The target was a CopG-family ribbon-helix-helix protein from a Chloroflexota bacterium, possibly a single domain of it.

Target sequence: MTQTRQQDVSDEGAGAEKRLPRSIRFSDREWARLETVAVMRGMTAGELVRAAVLAAVGEPSTTADPGRTLVPLIEQTFRYVHILATATRNRMQEEGRAEELEGLIRSARELQRELQKRPTD

The site lay mainly along target helices, where aliphatic and aromatic side chains were interspersed with polar and charged ones. The starting design was a three-helix minibinder of 67 residues.

Starting binder: SEEFIEKVKKEIKKAIDKAKNAENILDAVEALLLLRKIIADNFGEDSEEAKEAIERIDEKIAELISQ

Predicted structure:
């Protein structure tokens, strides 16, 4: 059984409070879950632990890096596809291209089925 | 690890670019399927957060291809 010992990465740049290393023990399973959640949010597990603890004591972090989170990237993808699909559907309906629109939808449905099948089991 | 985060982030940005350049519903579904594959490949079946993300992606695809 492997145990995550300590993280000692603490030296940040000038102009901010110095962060000193602290030690907390996690099981391998706990740390793996933290890493999974952290990656979904675009941060390291250590950053997630720090943010969660500071939030719990009422001191939310002011050093968030929005460019590192994955959830906003996923939501951004959803926004682009929603805008495009709505506009294209409306335009094709206004132009009387219902058969073409239905053909595209059928192709998309077939692609989804094809890519979600497993070739071998 | 920061290397893993940056890898996944770069892959997701490919799906964003595909969505930005989509010209029709099929292109949009392709972008969502790419995103779905990136999540599944990097996190697999062992993550509840990944399963939730995949479920949301599947719901969005269903919305796009249903009237």
């Amino acid at each position: 059984m492997t145990q995550t010992r300590q993280q000692d990465v603490s030296d940040e740049g000038a102009g901010a409070e110095k962060r000193l290393p602290r030690s907390i023990r996690f099981s391998d399973r706990e740390w793996a879950r933290l890493e999974t959640v952290a990656v979904m949010r675009g941060m390291t597990a250590g950053e997630l632990v720090r943010a969660a603890v500071l939030a719990a004591v009422g001191e939310p972090s002011t050093t968030a890096d929005p460019g590192r989170t994955l959830v906003p990237l996923i939501e951004q993808t959803f926004r682009y596809v929603h805008i495009l699909a709505t506009a294209t559907r409306n335009r094709m309906q206004e132009e009387g291209r219902a058969e073409e629109l239905e053909g595209l939808i059928r192709s998309a449905r077939e692609l989804q089925r094809e890519l979600q099948k497993r070739p071998t089991d | 690890s920061e290397e893993f985060i940056e890898k996944v982030k770069k892959e997701i940005k490919k799906a964003i670019d595909k969505a930005k350049n989509a010209e029709n519903i099929l292109d949009a579904v392709e972008a969502l399927l790419l995103l779905r594959k990136i999540i599944a490949d990097n996190f697999g079946e062992d993550s509840e957060e990944a399963k939730e993300a995949i479920e949301r992606i599947d719901e969005k695809i269903a919305e796009l291809i249903s009237q």

All structures and binding effects described here, however plausible, were computed rather than measured. Each candidate carried substitutions in the incumbent, the best binder up to that point.

## Candidate 1: position 28

The substitution p.Ala28Ser added a hydroxyl to a helix 2 residue resting against target Val81. Predicted affinity rose, and this became the incumbent. Ser28 kept the contact, and binder Leu26 gained one with target Leu104. A small shift in packing may have helped.

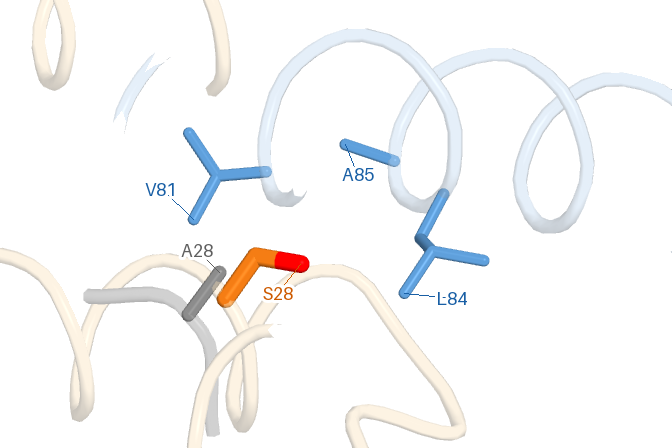
p.Ala28Ser, with the old side chain gray, the new one orange, and target Val81, Leu84 and Ala85 blue. Throughout, dashed lines are the polar contacts of just the one model drawn; the text counts only contacts that most of the models share.

## Candidate 2: positions 26 and 36

In helix 2, p.Leu26Val/p.Arg36Lys changed a leucine lying against target Leu104, Ser107 and Ala108, and an arginine grazing target Leu115. Predicted binding was weaker. The complex could not be modelled reliably, but valine may have been too short to replace leucine's packing.

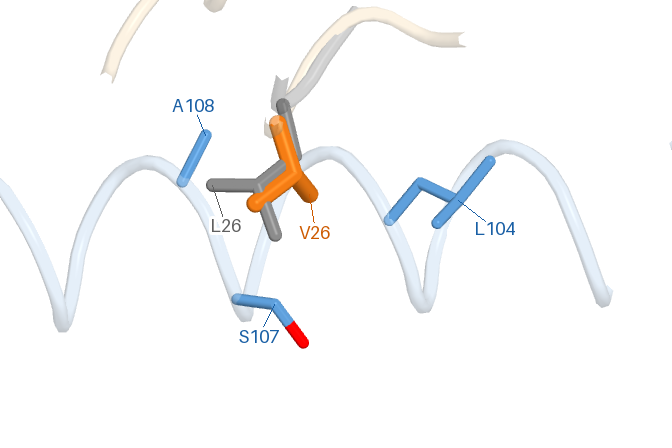
p.Leu26Val beside target Leu104, Ser107 and Ala108.

## Candidate 3: positions 26, 30 and 60

With p.Leu26Glu/p.Glu30Met/p.Lys60Arg, the same leucine changed alongside Glu30, which touched target Leu111, and Lys60, which met target Phe78 and Val81 and hydrogen-bonded to target His82. Predicted affinity fell sharply, leaving no dependable structure. A carboxylate on a largely nonpolar patch was a plausible cause, though it was not tested alone.

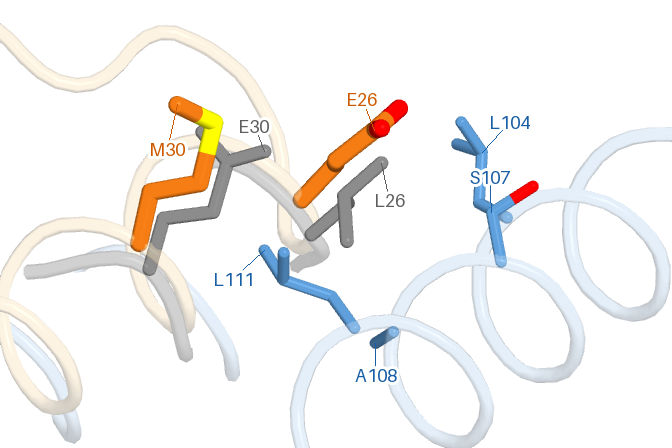
p.Leu26Glu/p.Glu30Met with target Leu104, Ser107, Ala108 and Leu111.

## Candidate 4: positions 30, 35 and 63

Before p.Glu30Tyr/p.Leu35Phe/p.Glu63Gln, binder Glu30 contacted target Leu111, Leu35 sat against target Ile74 and Thr77, and Glu63 brushed target His82. Predicted binding was much weaker. The binder's placement was uncertain, but two new rings on helix 2 may have crowded the interface.

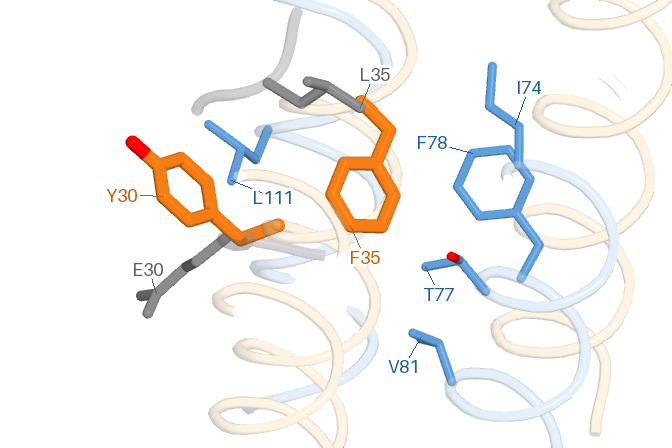
p.Glu30Tyr/p.Leu35Phe with target Ile74, Thr77, Phe78, Val81 and Leu111.

## Candidate 5: positions 31 and 66

The pair p.Ala31Leu/p.Ser66Phe enlarged a helix 2 alanine that just reached target Val81 and a helix 3 serine with no lasting target contact. Predicted affinity fell steeply. No trustworthy model emerged, so a lack of room for either larger residue remained conjecture.

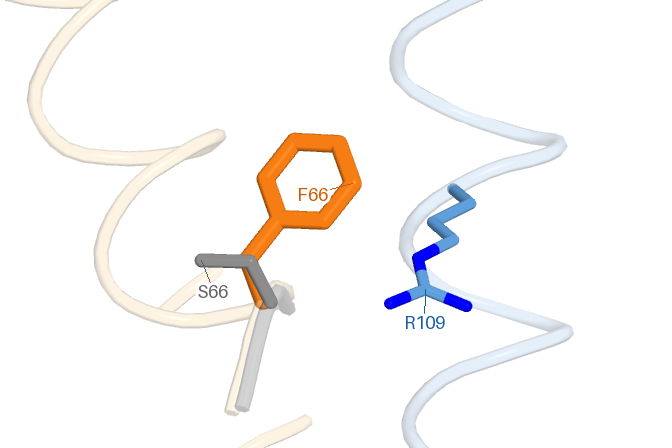
p.Ser66Phe near target Arg109.

## Candidate 6: position 60

On helix 3, p.Lys60Thr shortened the lysine spanning target Phe78, Val81 and His82. Predicted binding was essentially unchanged, and the incumbent stayed. Thr60 still touched target Phe78 and His82 but lost the Val81 contact and the His82 hydrogen bond, suggesting that neither was essential.

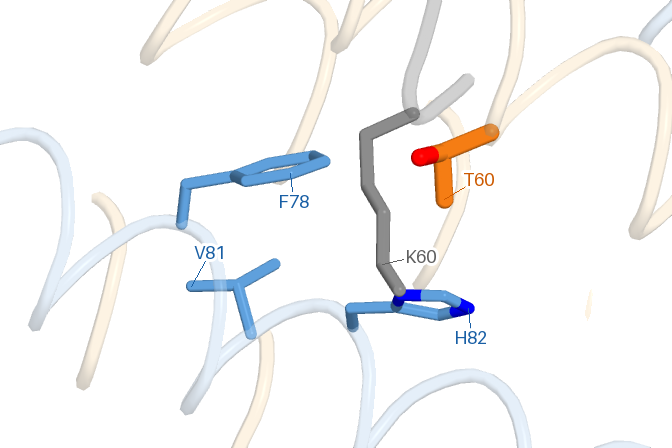
p.Lys60Thr beside target Phe78, Val81 and His82.

## Candidate 7: positions 58 and 64

Also in helix 3, p.Asp58Asn/p.Leu64Phe altered an aspartate skimming target Gln112 and a leucine seated on target Val81. Predicted affinity fell. The new contacts were unresolved, and either the ring's bulk or the lost charge could have been responsible.

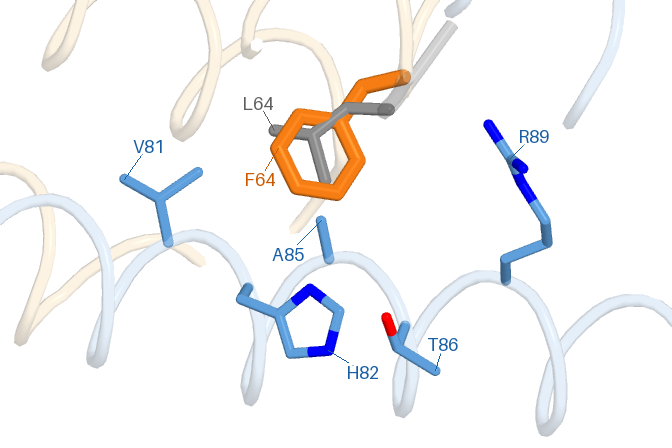
p.Leu64Phe with target Val81, His82, Ala85, Thr86 and Arg89.

## Candidate 8: position 19

In helix 1, p.Ala19Leu replaced an alanine in light contact with target Thr77, Tyr80, Val81 and Leu84. Weaker predicted binding followed, without a reliable bound arrangement. So many close neighbours probably left room for little more than a methyl group.

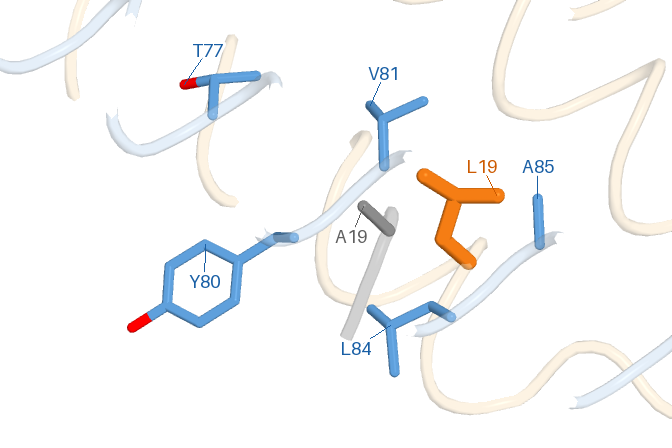
p.Ala19Leu among target Thr77, Tyr80, Val81, Leu84 and Ala85.

## Candidate 9: position 33

The helix 2 leucine changed by p.Leu33Lys lay against target Leu111, Gln112 and Leu115. Predicted binding was far weaker. Although the binder could not be placed with confidence, the likely cost was stripping water from a charged amine beside two target leucines.

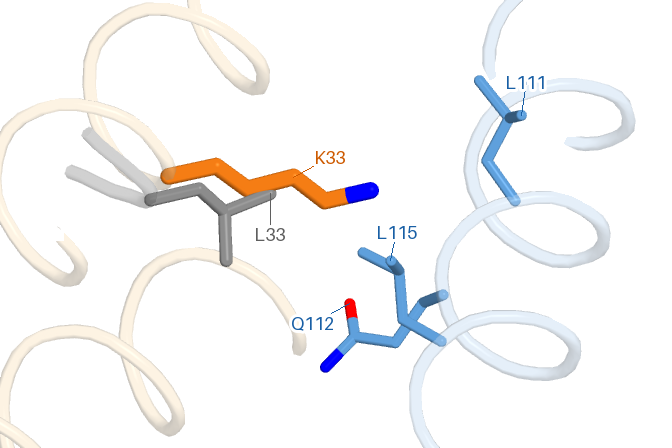
p.Leu33Lys facing target Leu111, Gln112 and Leu115.

## Candidate 10: positions 1 and 26

The substitutions p.Ser1Lys/p.Leu26Val affected the terminal serine, which grazed target Glu35, and the leucine on target Leu104, Ser107 and Ala108. Predicted affinity fell, and the geometry was uncertain. Valine had now featured in two losses, suggesting that leucine's reach mattered, though both involved a second substitution.

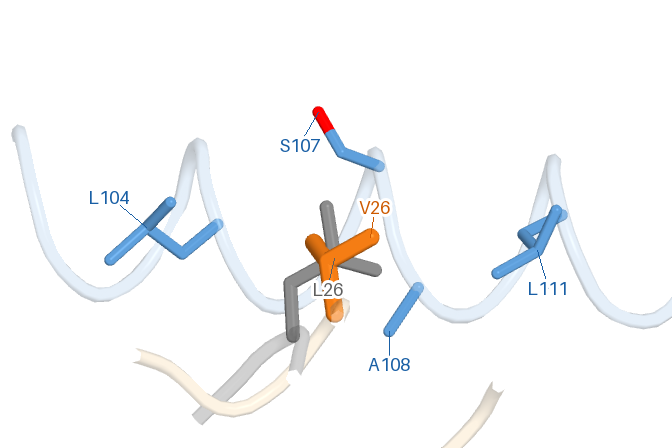
p.Leu26Val with target Leu104, Ser107, Ala108 and Leu111.

## Candidate 11: position 23

In the loop between helices 1 and 2, p.Glu23Ile replaced a glutamate in marginal contact with target Thr88 and Arg91. Predicted affinity fell heavily, and no credible complex resulted. Such faint contacts did not explain the loss; the loop may have needed a polar residue.

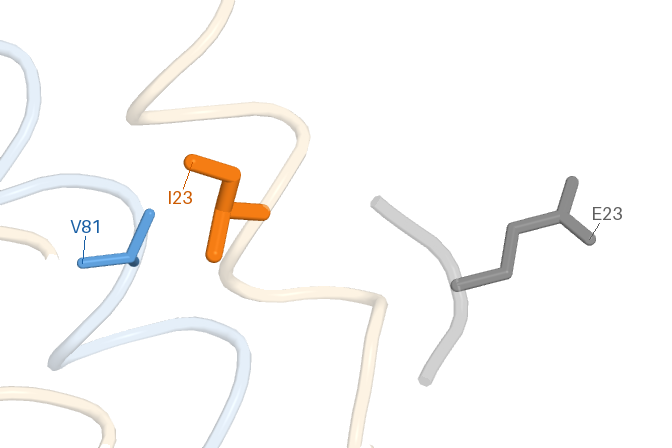
p.Glu23Ile laid onto the earlier design's pose, with target Val81.

## Candidate 12: positions 5 and 16

Two helix 1 residues changed in p.Ile5Tyr/p.Ile16Leu. Ile5 had touched target Val39, and Ile16 target Leu73, Gln76, Thr77 and Tyr80. Predicted binding was much stronger, making this the incumbent.

Tyr5 kept target Val39, added Arg68 and Leu70, and hydrogen-bonded to the Arg68 backbone. Leu16 retained all its target partners except Leu73. Tyrosine's broad ring and polar tip offered an explanation, but the two substitutions were never separated.

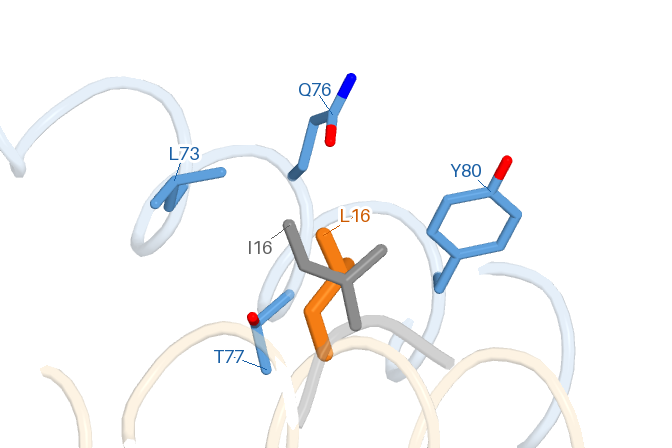
p.Ile16Leu beside target Leu73, Gln76, Thr77 and Tyr80.

## Candidate 13: positions 5, 56 and 65

In p.Tyr5Trp/p.Arg56Lys/p.Ile65Asp, the tyrosine on target Val39, Arg68 and Leu70 changed along with two helix 3 residues. Arg56 had formed a salt bridge with target Glu75 and leaned on target Phe78. Ile65 had met target Ala108 and Arg109, with a backbone hydrogen bond to the latter. Predicted affinity fell greatly, and the new interface was undetermined. A larger ring, a shorter cation or a charge replacing nonpolar packing could each have contributed.

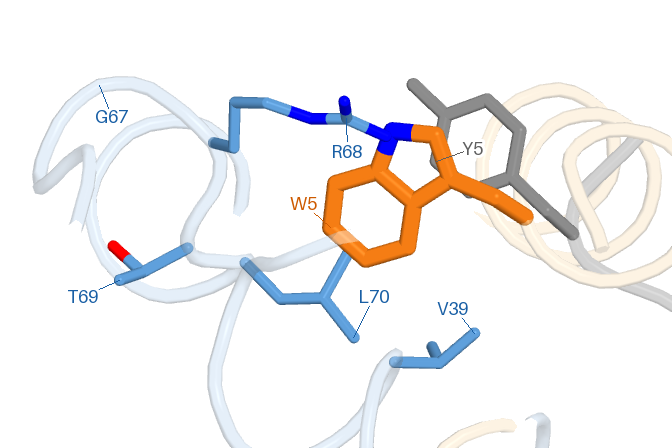
p.Tyr5Trp with target Val39, Gly67, Arg68, Thr69 and Leu70.

## Candidate 14: positions 32 and 67

The pair p.Leu32Phe/p.Gln67Asp replaced a helix 2 leucine on target Phe78 and Val81, and the terminal glutamine, which brushed target Glu102 and Ile105. Predicted binding was far weaker.

Phe32 added target His82, Asp67 formed a salt bridge with target Arg109, and other contacts appeared elsewhere. However, binder Lys9 and Ile12 lost target Leu70, and binder Leu16 lost target Gln76. The ring may have shifted the binder enough to disturb helix 1.

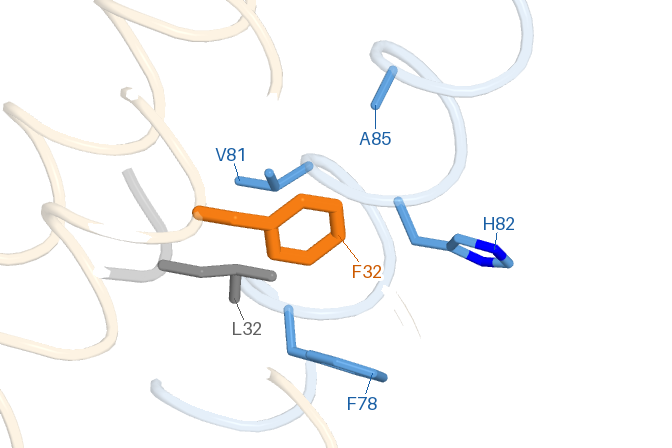
p.Leu32Phe against target Phe78, Val81, His82 and Ala85.

## Candidate 15: positions 19 and 56

With p.Ala19Ile/p.Arg56Lys, the alanine near target Thr77, Tyr80, Val81 and Leu84 changed together with the arginine on target Glu75 and Phe78. Predicted affinity fell sharply, with no settled binding mode. Crowding at position 19 would fit candidate 8, while loss of arginine's flat, charged head would fit candidate 13.

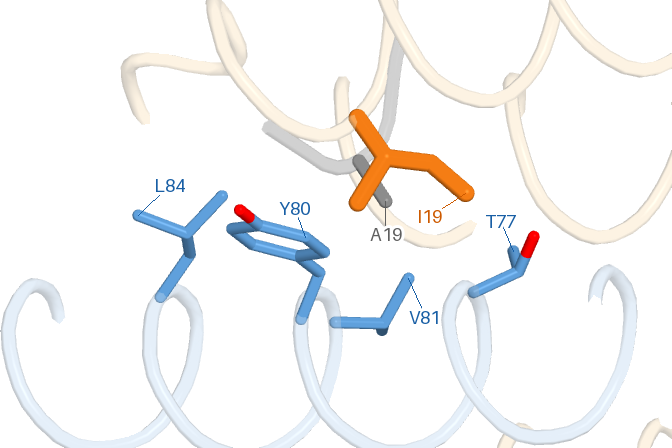
p.Ala19Ile among target Thr77, Tyr80, Val81 and Leu84.

## Candidate 16: positions 23, 49 and 61

Before p.Glu23Lys/p.Glu49Leu/p.Ile61Val, binder Glu23 grazed target Thr88. In helix 3, Glu49 touched target Met40 and formed a salt bridge with target Arg41, while Ile61 met target Gln112. Predicted affinity rose, and all three substitutions were carried forward.

Lys23 and Val61 kept the same partners, while Leu49 gave up the salt bridge and only brushed target Met40 and Val71. Binder Tyr5 gained target Pro66 and Gly67, binder Phe4 and Tyr5 left target Val39, and binder Ser1 lost a backbone hydrogen bond to target Glu35. Helix 1 may have settled more favorably, but the contacts gave no clear explanation.

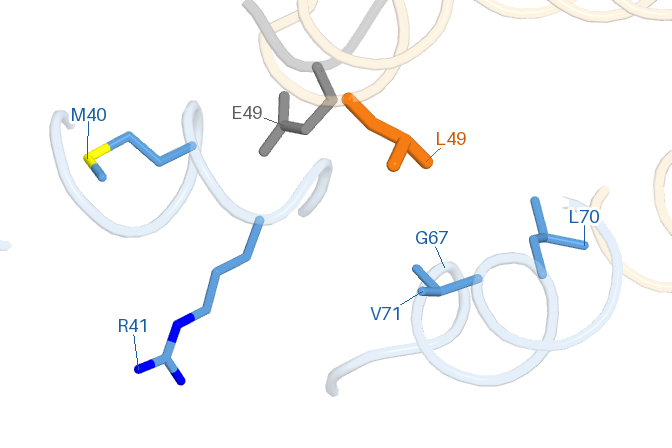
p.Glu49Leu with target Met40, Arg41, Gly67, Leu70 and Val71.

## Candidate 17: position 20

In helix 1, p.Lys20Leu replaced a lysine lying against target Tyr80. Predicted binding was much weaker. Leu20 kept that contact, and binder Lys60 lost target Val81, a loss tolerated in candidate 6. The contacts therefore explained little, though lysine's charge may have suited the aromatic ring or nearby water.

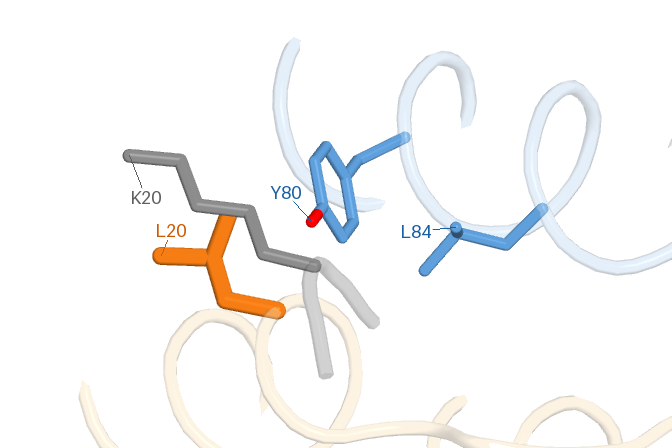
p.Lys20Leu beside target Tyr80 and Leu84.

## The final design and the target's preferences

Candidate 16 was the best overall, with much stronger predicted binding than the start. It carried p.Ile5Tyr/p.Ile16Leu/p.Glu23Lys/p.Ala28Ser/p.Glu49Leu/p.Ile61Val.

Final binder: SEEFYEKVKKEIKKALDKAKNAKNILDSVEALLLLRKIIADNFGEDSELAKEAIERIDEKVAELISQ

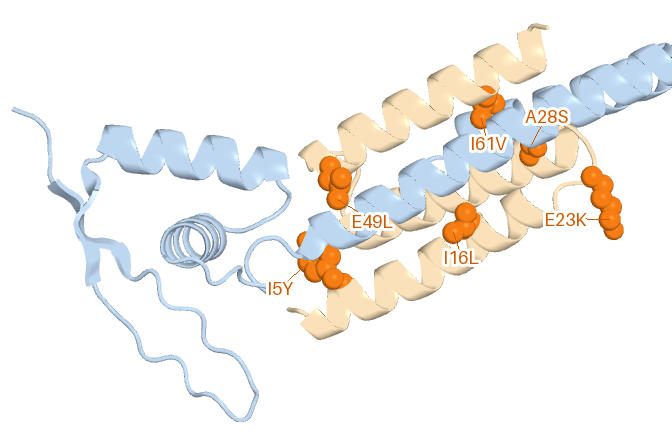
The final complex, with the target pale blue, the binder pale orange, and side chains that differ from the start as orange spheres.

The predictions favored a largely aliphatic binding face. Binder Ile12, Leu16, Leu32 and Leu35 covered the target from Leu70 to Val81, while binder Ile25, Leu26, Val29 and Leu33 covered it from Leu104 to Leu115. Around this face, the favored design had tyrosine at position 5, small residues at 19 and 28, lysine at 20, a charged residue at 23, and Arg56 paired with target Glu75. Binder position 60 tolerated threonine.

Single substitutions argued against bulk at binder position 19, positive charge at 33, and aliphatic replacements at 20 or 23. Less directly, combinations argued against shortening or charging Leu26, exchanging Arg56 for lysine, and placing phenylalanine at 32, 35 or 64. The predictions favored preserving the fit across all three helices over adding bulk to gain a local contact.